User: The target is a DUF7683 domain-containing protein, or possibly one domain of it, and the binder is a nanobody.

Target sequence: MKIIRVLEVWEKGMEGGFVGTLPLSNELPLDFLYSLFAAEQDKPDPEMKLSYLLDEARLEALQPFVEQAVDFSQFDYILSAHGVPDYE

Starting nanobody: ELQLVESGGGLVQAGGSLTVSCAASGFTISRYYMGWSRQAPGKERELVAGITPVGYTFYADTVKGRFTISRDNAKNTLYLQMNSLKPEDTAMYYCARLSLSRGGGYITAYYWGQGTQVTVSG

Predicted starting complex, target first:
Amino acid sequence: MKIIRVLEVWEKGMEGGFVGTLPLSNELPLDFLYSLFAAEQDKPDPEMKLSYLLDEARLEALQPFVEQAVDFSQFDYILSAHGVPDYE
Amino acid sequence: ELQLVESGGGLVQAGGSLTVSCAASGFTISRYYMGWSRQAPGKERELVAGITPVGYTFYADTVKGRFTISRDNAKNTLYLQMNSLKPEDTAMYYCARLSLSRGGGYITAYYWGQGTQVTVSG
Repeated sequence: MKIIRVLEVWEKGMEGGFVGTLPLSNELPLDFLYSLFAAEQDKPDPEMKLSYLLDEARLEALQPFVEQAVDFSQFDYILSAHGVPDYE
Repeated sequence: ELQLVESGGGLVQAGGSLTVSCAASGFTISRYYMGWSRQAPGKERELVAGITPVGYTFYADTVKGRFTISRDNAKNTLYLQMNSLKPEDTAMYYCARLSLSRGGGYITAYYWGQGTQVTVSG
């Protein structure tokens, strides 16, 4: 099972809908990612498998791992993860 | 006008199966996190299953392996297939748009319908 991480792109506001995804680099370290959300761990999520709404600071911290430019003024972003089968 | 209409509930014996449905109107379900919550008498509402816009699913531990969420985007309809039903699954089941909590969990946030009753006997 591989974990694939993406940024989900959303229209701003409560009624805003899903627009698409941006891939995150496989070089994003898990311990860095976990430390970025350590204050928000009500139930521990050590593999960062849950979805997290990003504030501007966290989005900026993740920009080095996204080839596409992000724009917090135009969109909201959710860090998301999902498992895919390992194929040989 | 945003509406969610649940249907398909009923009485079923323990060990049985049932599918509940949710017809959505006024918005496109594939553009939102969607899910099923349930509330038994005297209990808090519990999120049991969810589906992301891209189609990935997640489940409460109490139903994992027994329940399957799915959707038909052409019909704008959400489904919950419930297998191996137990008396403790007895509840009113609600379709909802989901939101994120700050801690990375999912909560029922914006819209839900009147619910559909599932009663598991025996």

What is the site like?

Model: It spans strands carrying target E8, W10, T21 and I78, and loops that include target M14 to F18 and L50 to D55, mixing hydrophobic and acidic side chains. Every structure and outcome discussed here is computed rather than measured. The starting nanobody, our first working design, has no reliable placement on the target. Numbering is sequential along each chain and follows no antibody scheme.

User: Should the Y56V variant, in CDR2, be considered a downgrade from the working design?

Model: No, it is predicted to be a lateral move. Neither the aromatic ring nor the smaller valine gives a trustworthy pose, and the working design stays.

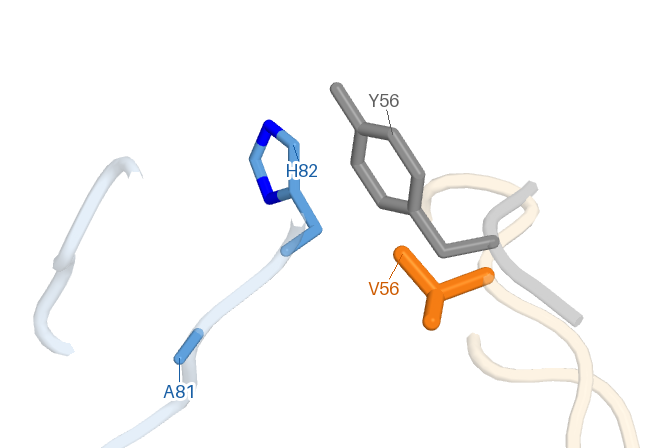
Binder Y56V near target A81 and H82, with the old side chain gray, the new one orange and target residues blue. Dashes in these pictures mark polar contacts in a single prediction; a bond that most other predictions lack is treated as absent in the text.

User: Are P53I and Y56H, both in CDR2, expected to increase affinity?

Model: No, a decrease is expected, so both are dropped. Replacing proline may loosen the loop, but the placement remains too uncertain to blame either mutation.

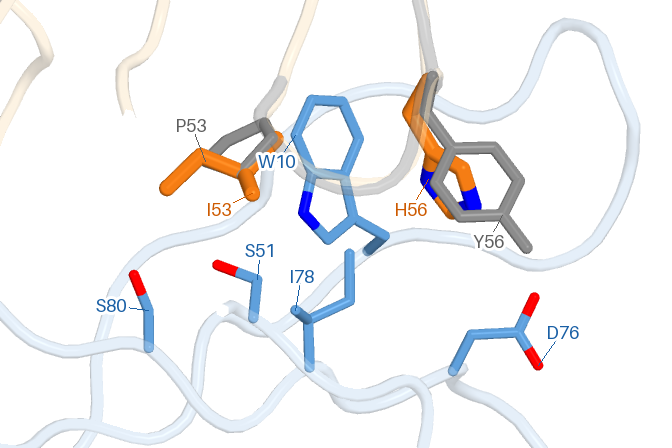
P53I and Y56H near target W10, S51 and I78, with the old binder laid onto the new pose.

User: How would Y33F in CDR1, with L100E and Y110F in CDR3, change engagement?

Model: Predicted engagement weakens, and the variant is set aside. It removes two hydroxyls and puts a charge in place of a hydrophobic side chain, but no dependable pose shows which matters.

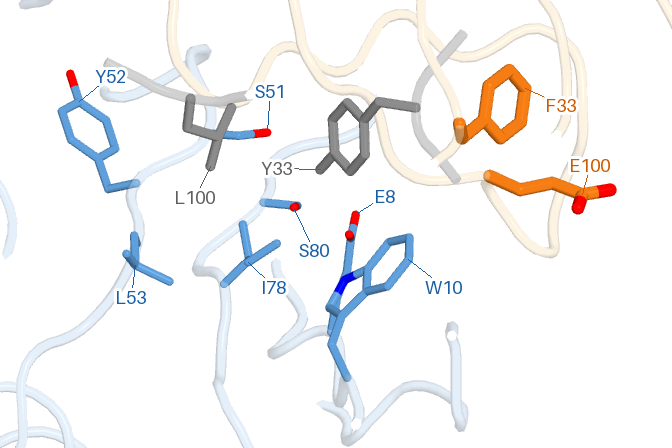
Y33F and L100E near target E8, W10, S51 and I78.

User: Would you expect R31I, in CDR1, to destabilise the complex?

Model: Yes, the prediction is a less stable complex, so arginine stays. Its charge or reach may be useful, though neither design docks clearly enough to tell.

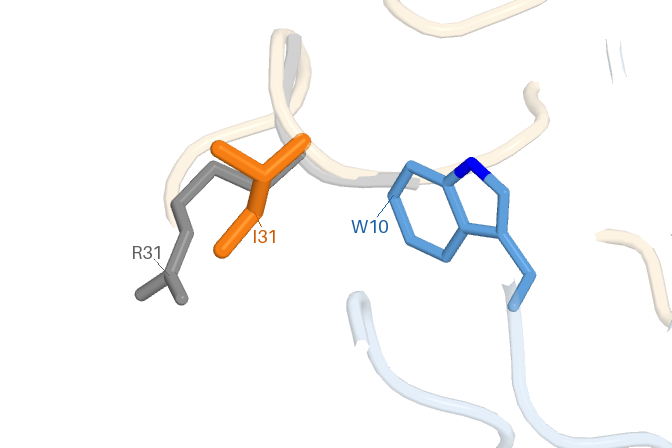
R31I near target W10, with the old binder laid onto the new pose.

User: Is it true that R31K would leave binding unaffected?

Model: Yes, predicted binding is essentially unaffected. A defined pose does appear, with binder K31 hydrogen bonding backbone to backbone with target F18. Lysine is tolerated where isoleucine is not, suggesting a preference for a long, positive side chain. The working design keeps R31.

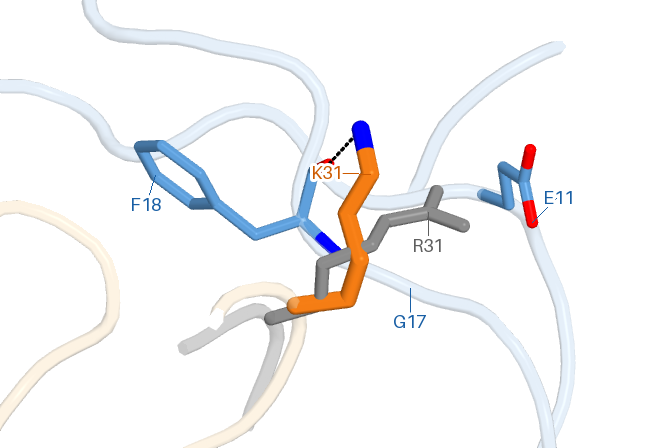
R31K near target E11, G17 and F18.

User: How does R97M with G104S, both in CDR3, change affinity?

Model: The pair is predicted to lower it and is not kept. A positive charge and a flexible glycine go together, and there is no reliable pose to explain the loss.

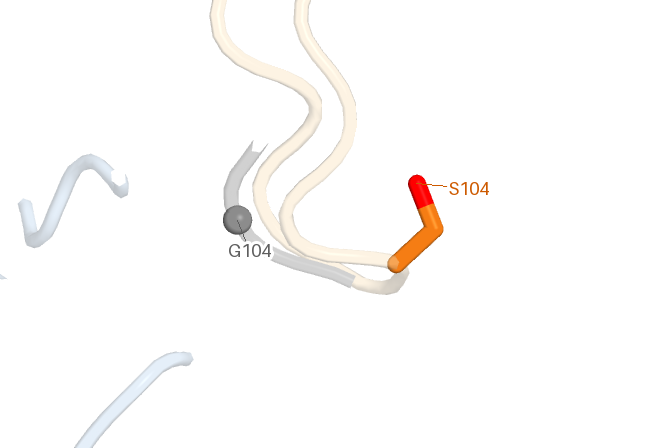
G104S, with the old binder laid onto the new pose and no target residue close enough to draw.

User: Is V54L, in CDR2, a downgrade?

Model: No, it is a predicted upgrade. The previously unsettled nanobody takes a defined pose, with its L54 against target F18 and T21. Leucine's extra reach plausibly lets it cover that ring and the threonine methyl. V54L enters the working design.

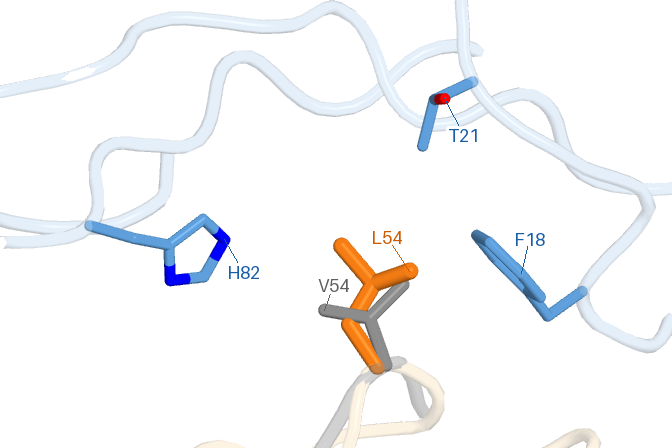
V54L near target F18, T21 and H82.

User: Is Y110H, in CDR3, expected to increase affinity?

Model: No, little change is expected. Binder Y110 rests against target M14 and hydrogen bonds to its backbone. Histidine keeps only the packing, so that bond seems dispensable. The working design is unchanged.

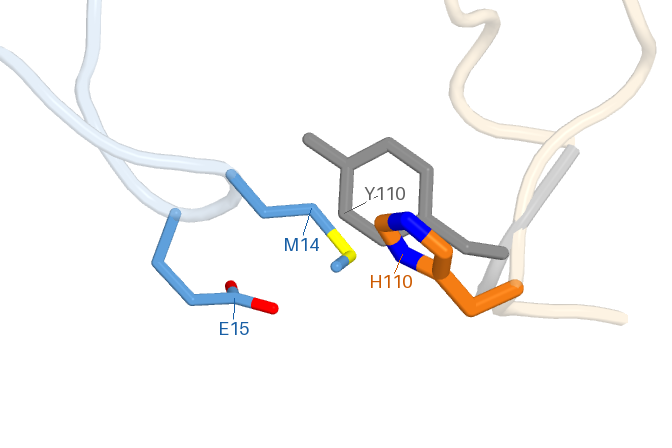
Y110H near target M14 and E15.

User: How would Y32W in CDR1 with P53Q in CDR2 change engagement?

Model: Modelled engagement weakens greatly, and the variant is rejected. Binder Y32 hydrogen bonds to the backbone of target E15 and lies over G16 and G17, while binder P53 sits against target W10 and F18. With both replaced, the pose becomes uncertain. Tryptophan may crowd the glycine loop, or polar glutamine may suit the aromatic patch poorly.

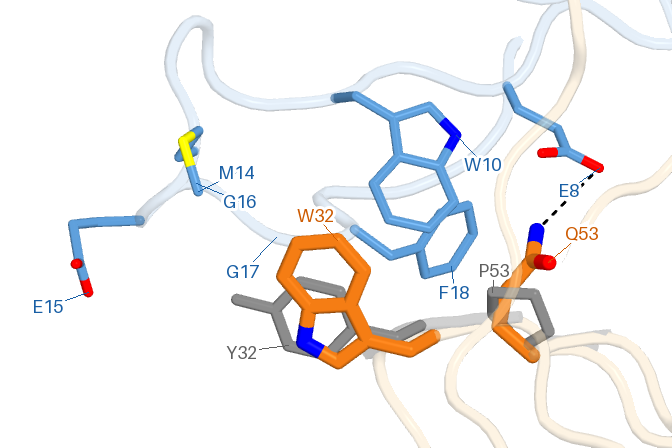
Y32W and P53Q near target W10 and E15 to F18.

User: Would Y56V in CDR2, with R102Y and Y110H in CDR3, destabilise the complex?

Model: No, it is predicted to be stabilised, and all three join the working design. Binder R102 only grazes target E40 and Y52, whereas tyrosine there lies against target L53, L54 and D55. Binder V56 retains contact with target H82, and binder H110 with target M14, minus the hydrogen bond. Binder Y33 also gains packing against target S51.

Since Y56V and Y110H are each neutral in earlier backgrounds, the new ring is the likeliest contributor, although no variant isolates it.

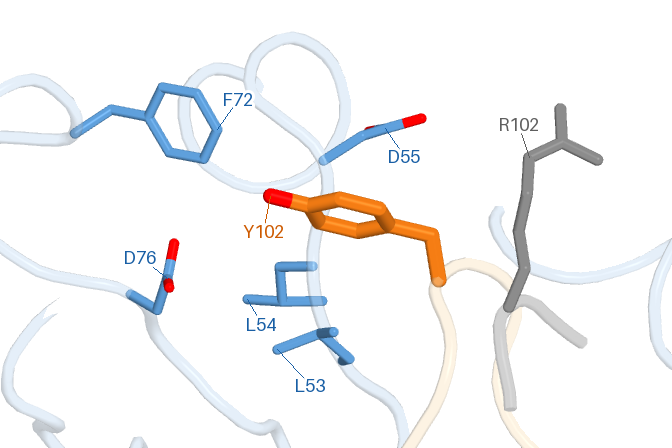
R102Y near target L53, L54 and D55, with the old binder laid onto the new pose.

User: Would Y33W in CDR1, with L100D and Y102F in CDR3, leave binding unaffected?

Model: No, predicted binding drops sharply, no clear pose survives, and none is kept. Binder Y33 hydrogen bonds to target E8 and S51 and touches W10, an arrangement tryptophan may not fit. Aspartate puts a charge where binder L100 meets target S51, Y52 and I78, and binder Y102 loses its hydroxyl. Any of these could contribute.

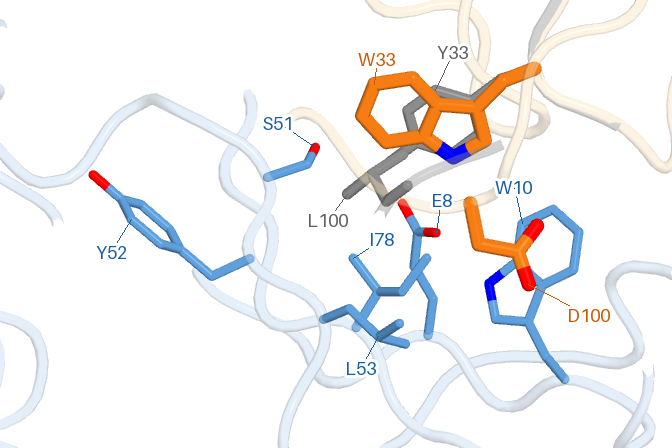
Y33W and L100D near target E8, W10, S51 and I78, with the variant laid onto the earlier design's pose.

User: How does G104L, in CDR3, change affinity?

Model: It lowers the expected affinity, so glycine stays. Binder G104 brushes target E40, S51 and Y52, while leucine makes no lasting contact. The loop may need glycine's small size or backbone freedom to approach closely.

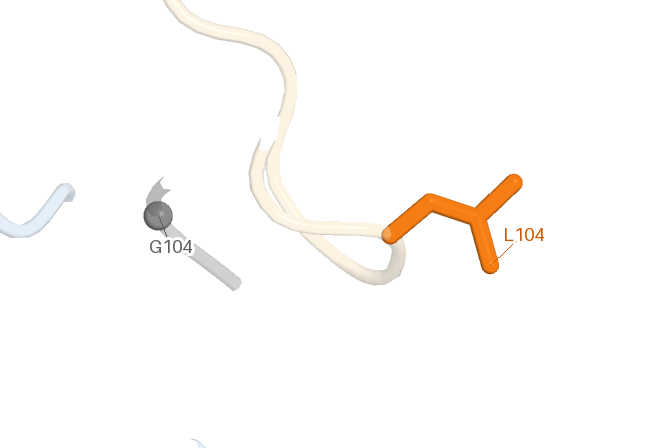
G104L, with the old binder laid onto the new pose and no target residue close enough to draw.

User: Should R97Y, in CDR3, count as a downgrade?

Model: Yes, a large one in the prediction. Binder R97 forms a salt bridge with target E15, and with neutral tyrosine the nanobody has no convincing placement. That charge pair appears to be an anchor, and arginine is retained.

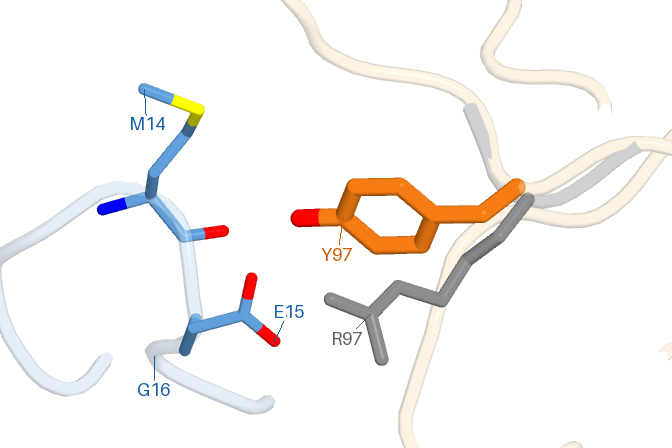
R97Y near target M14, E15 and G16, with the variant laid onto the earlier design's pose.

User: Is Y32N in CDR1, with S101M and Y102F in CDR3, expected to increase affinity?

Model: No, a large decrease is expected, and the variant is discarded. The pose is no longer defined. Asparagine lacks the ring that covers target G16 and G17, methionine adds bulk where serine skims target L53, and phenylalanine removes a hydroxyl from the ring beside target L53 to D55. Their effects cannot be separated.

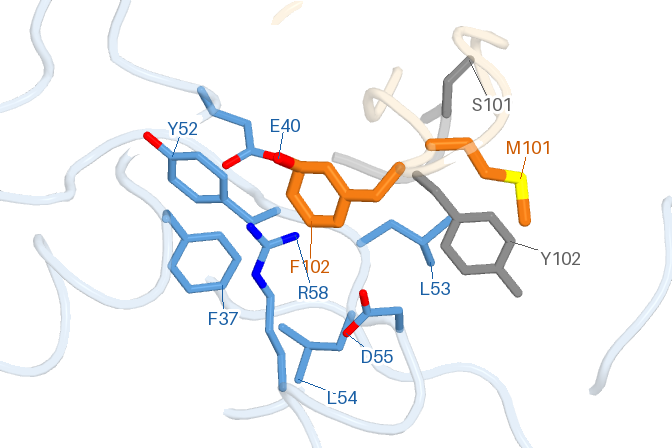
S101M and Y102F near target Y52, L53, L54 and D55.

User: How would L100F, Y102R and G104S, all in CDR3, change engagement?

Model: Computed engagement weakens, so the working design stands. Binder F100 still touches target S51 and I78, trading Y52 for L53. Binder R102 holds no steady contact, and binder S104 only grazes target E40. Losing the tyrosine's packing is a plausible cause, though the other mutations may share responsibility.

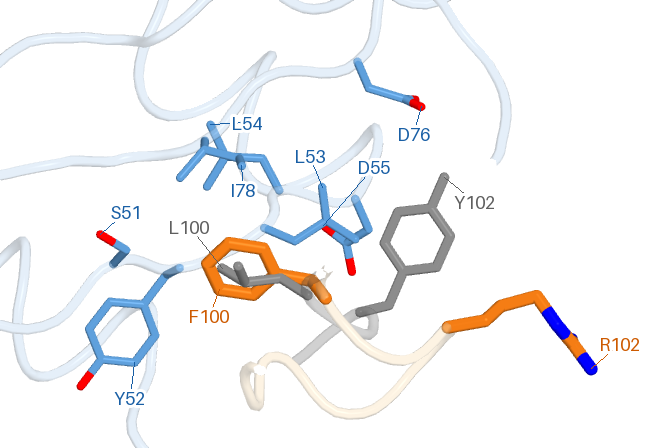
L100F and Y102R near target S51 to D55 and I78.

User: Would you expect I107L, in CDR3, to destabilise the complex?

Model: No, stabilisation is predicted, and I107L is carried forward. Neither side chain consistently touches the target. Elsewhere, binder L100 gains packing against target L53, while binder Y33 loses its packing against target S51. The benefit may come indirectly, through loop shape.

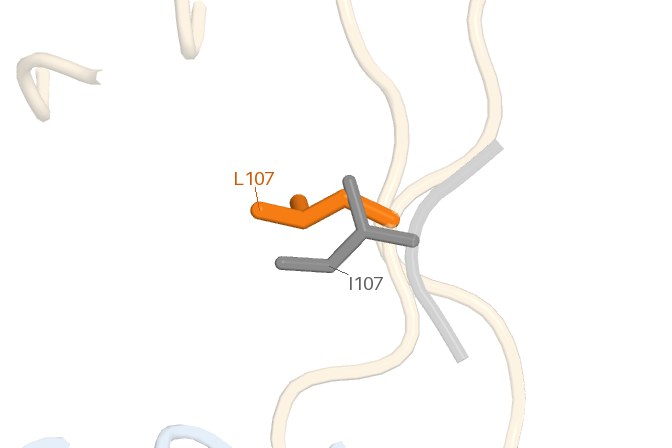
I107L, with no target residue close enough to draw.

User: Is it true that T52S in CDR2 with S99H in CDR3 would leave binding unaffected?

Model: No, predicted binding rises, and both are adopted. Binder S52 lightly touches target E8, where threonine has no steady contact, while binder H99 loses serine's faint contact with target M14. Binder L54 now also reaches target E8. CDR2 may settle closer, but these small shifts do not clearly explain the gain.

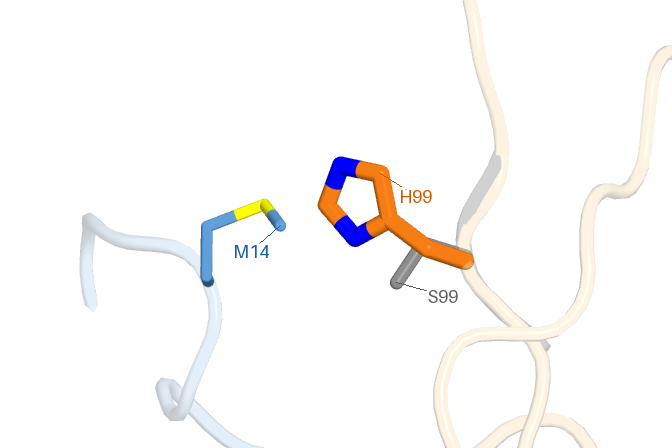
S99H near target M14.

User: Which design is best overall?

Model: The one carrying T52S, V54L, Y56V, S99H, R102Y, I107L and Y110H. It is predicted to bind far better than the start, with a confidently modelled interface.

Final sequence: ELQLVESGGGLVQAGGSLTVSCAASGFTISRYYMGWSRQAPGKERELVAGISPLGVTFYADTVKGRFTISRDNAKNTLYLQMNSLKPEDTAMYYCARLHLSYGGGYLTAHYWGQGTQVTVSG

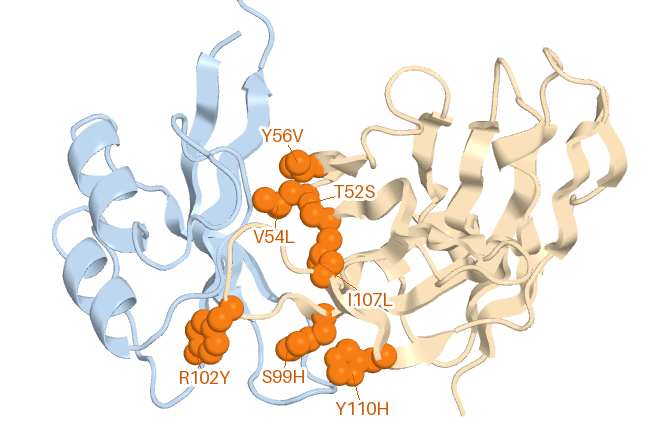
The whole final complex, with the target pale blue, the binder pale orange and side chains that differ from the start as orange spheres.

User: What does this target want from a binder?

Model: The predictions favor nonpolar packing in two areas. Binder P53 and L54 cover the patch of target W10, F18 and T21, with leucine preferred over valine at 54. Binder L100 and the ring of Y102 cover target S51 to D55 and I78.

Around these, they favor positive charges facing the target's acids: binder R97 with target E15, and binder R31 with target E11. Binder tyrosines 32, 33 and 111 combine packing with hydrogen bonds, Y32 and Y111 to target E15 and Y33 to target E8 and S51. Backbone pairing joins binder R31 to target F18 and binder G105 to target S51. Binder positions 56 and 110 appear more tolerant.

Single mutations argue against isoleucine at binder position 31, tyrosine at 97 and leucine at 104. Less directly, the combined variants disfavor an acid at binder position 100 and replacing binder Y32, Y33, P53 or Y102.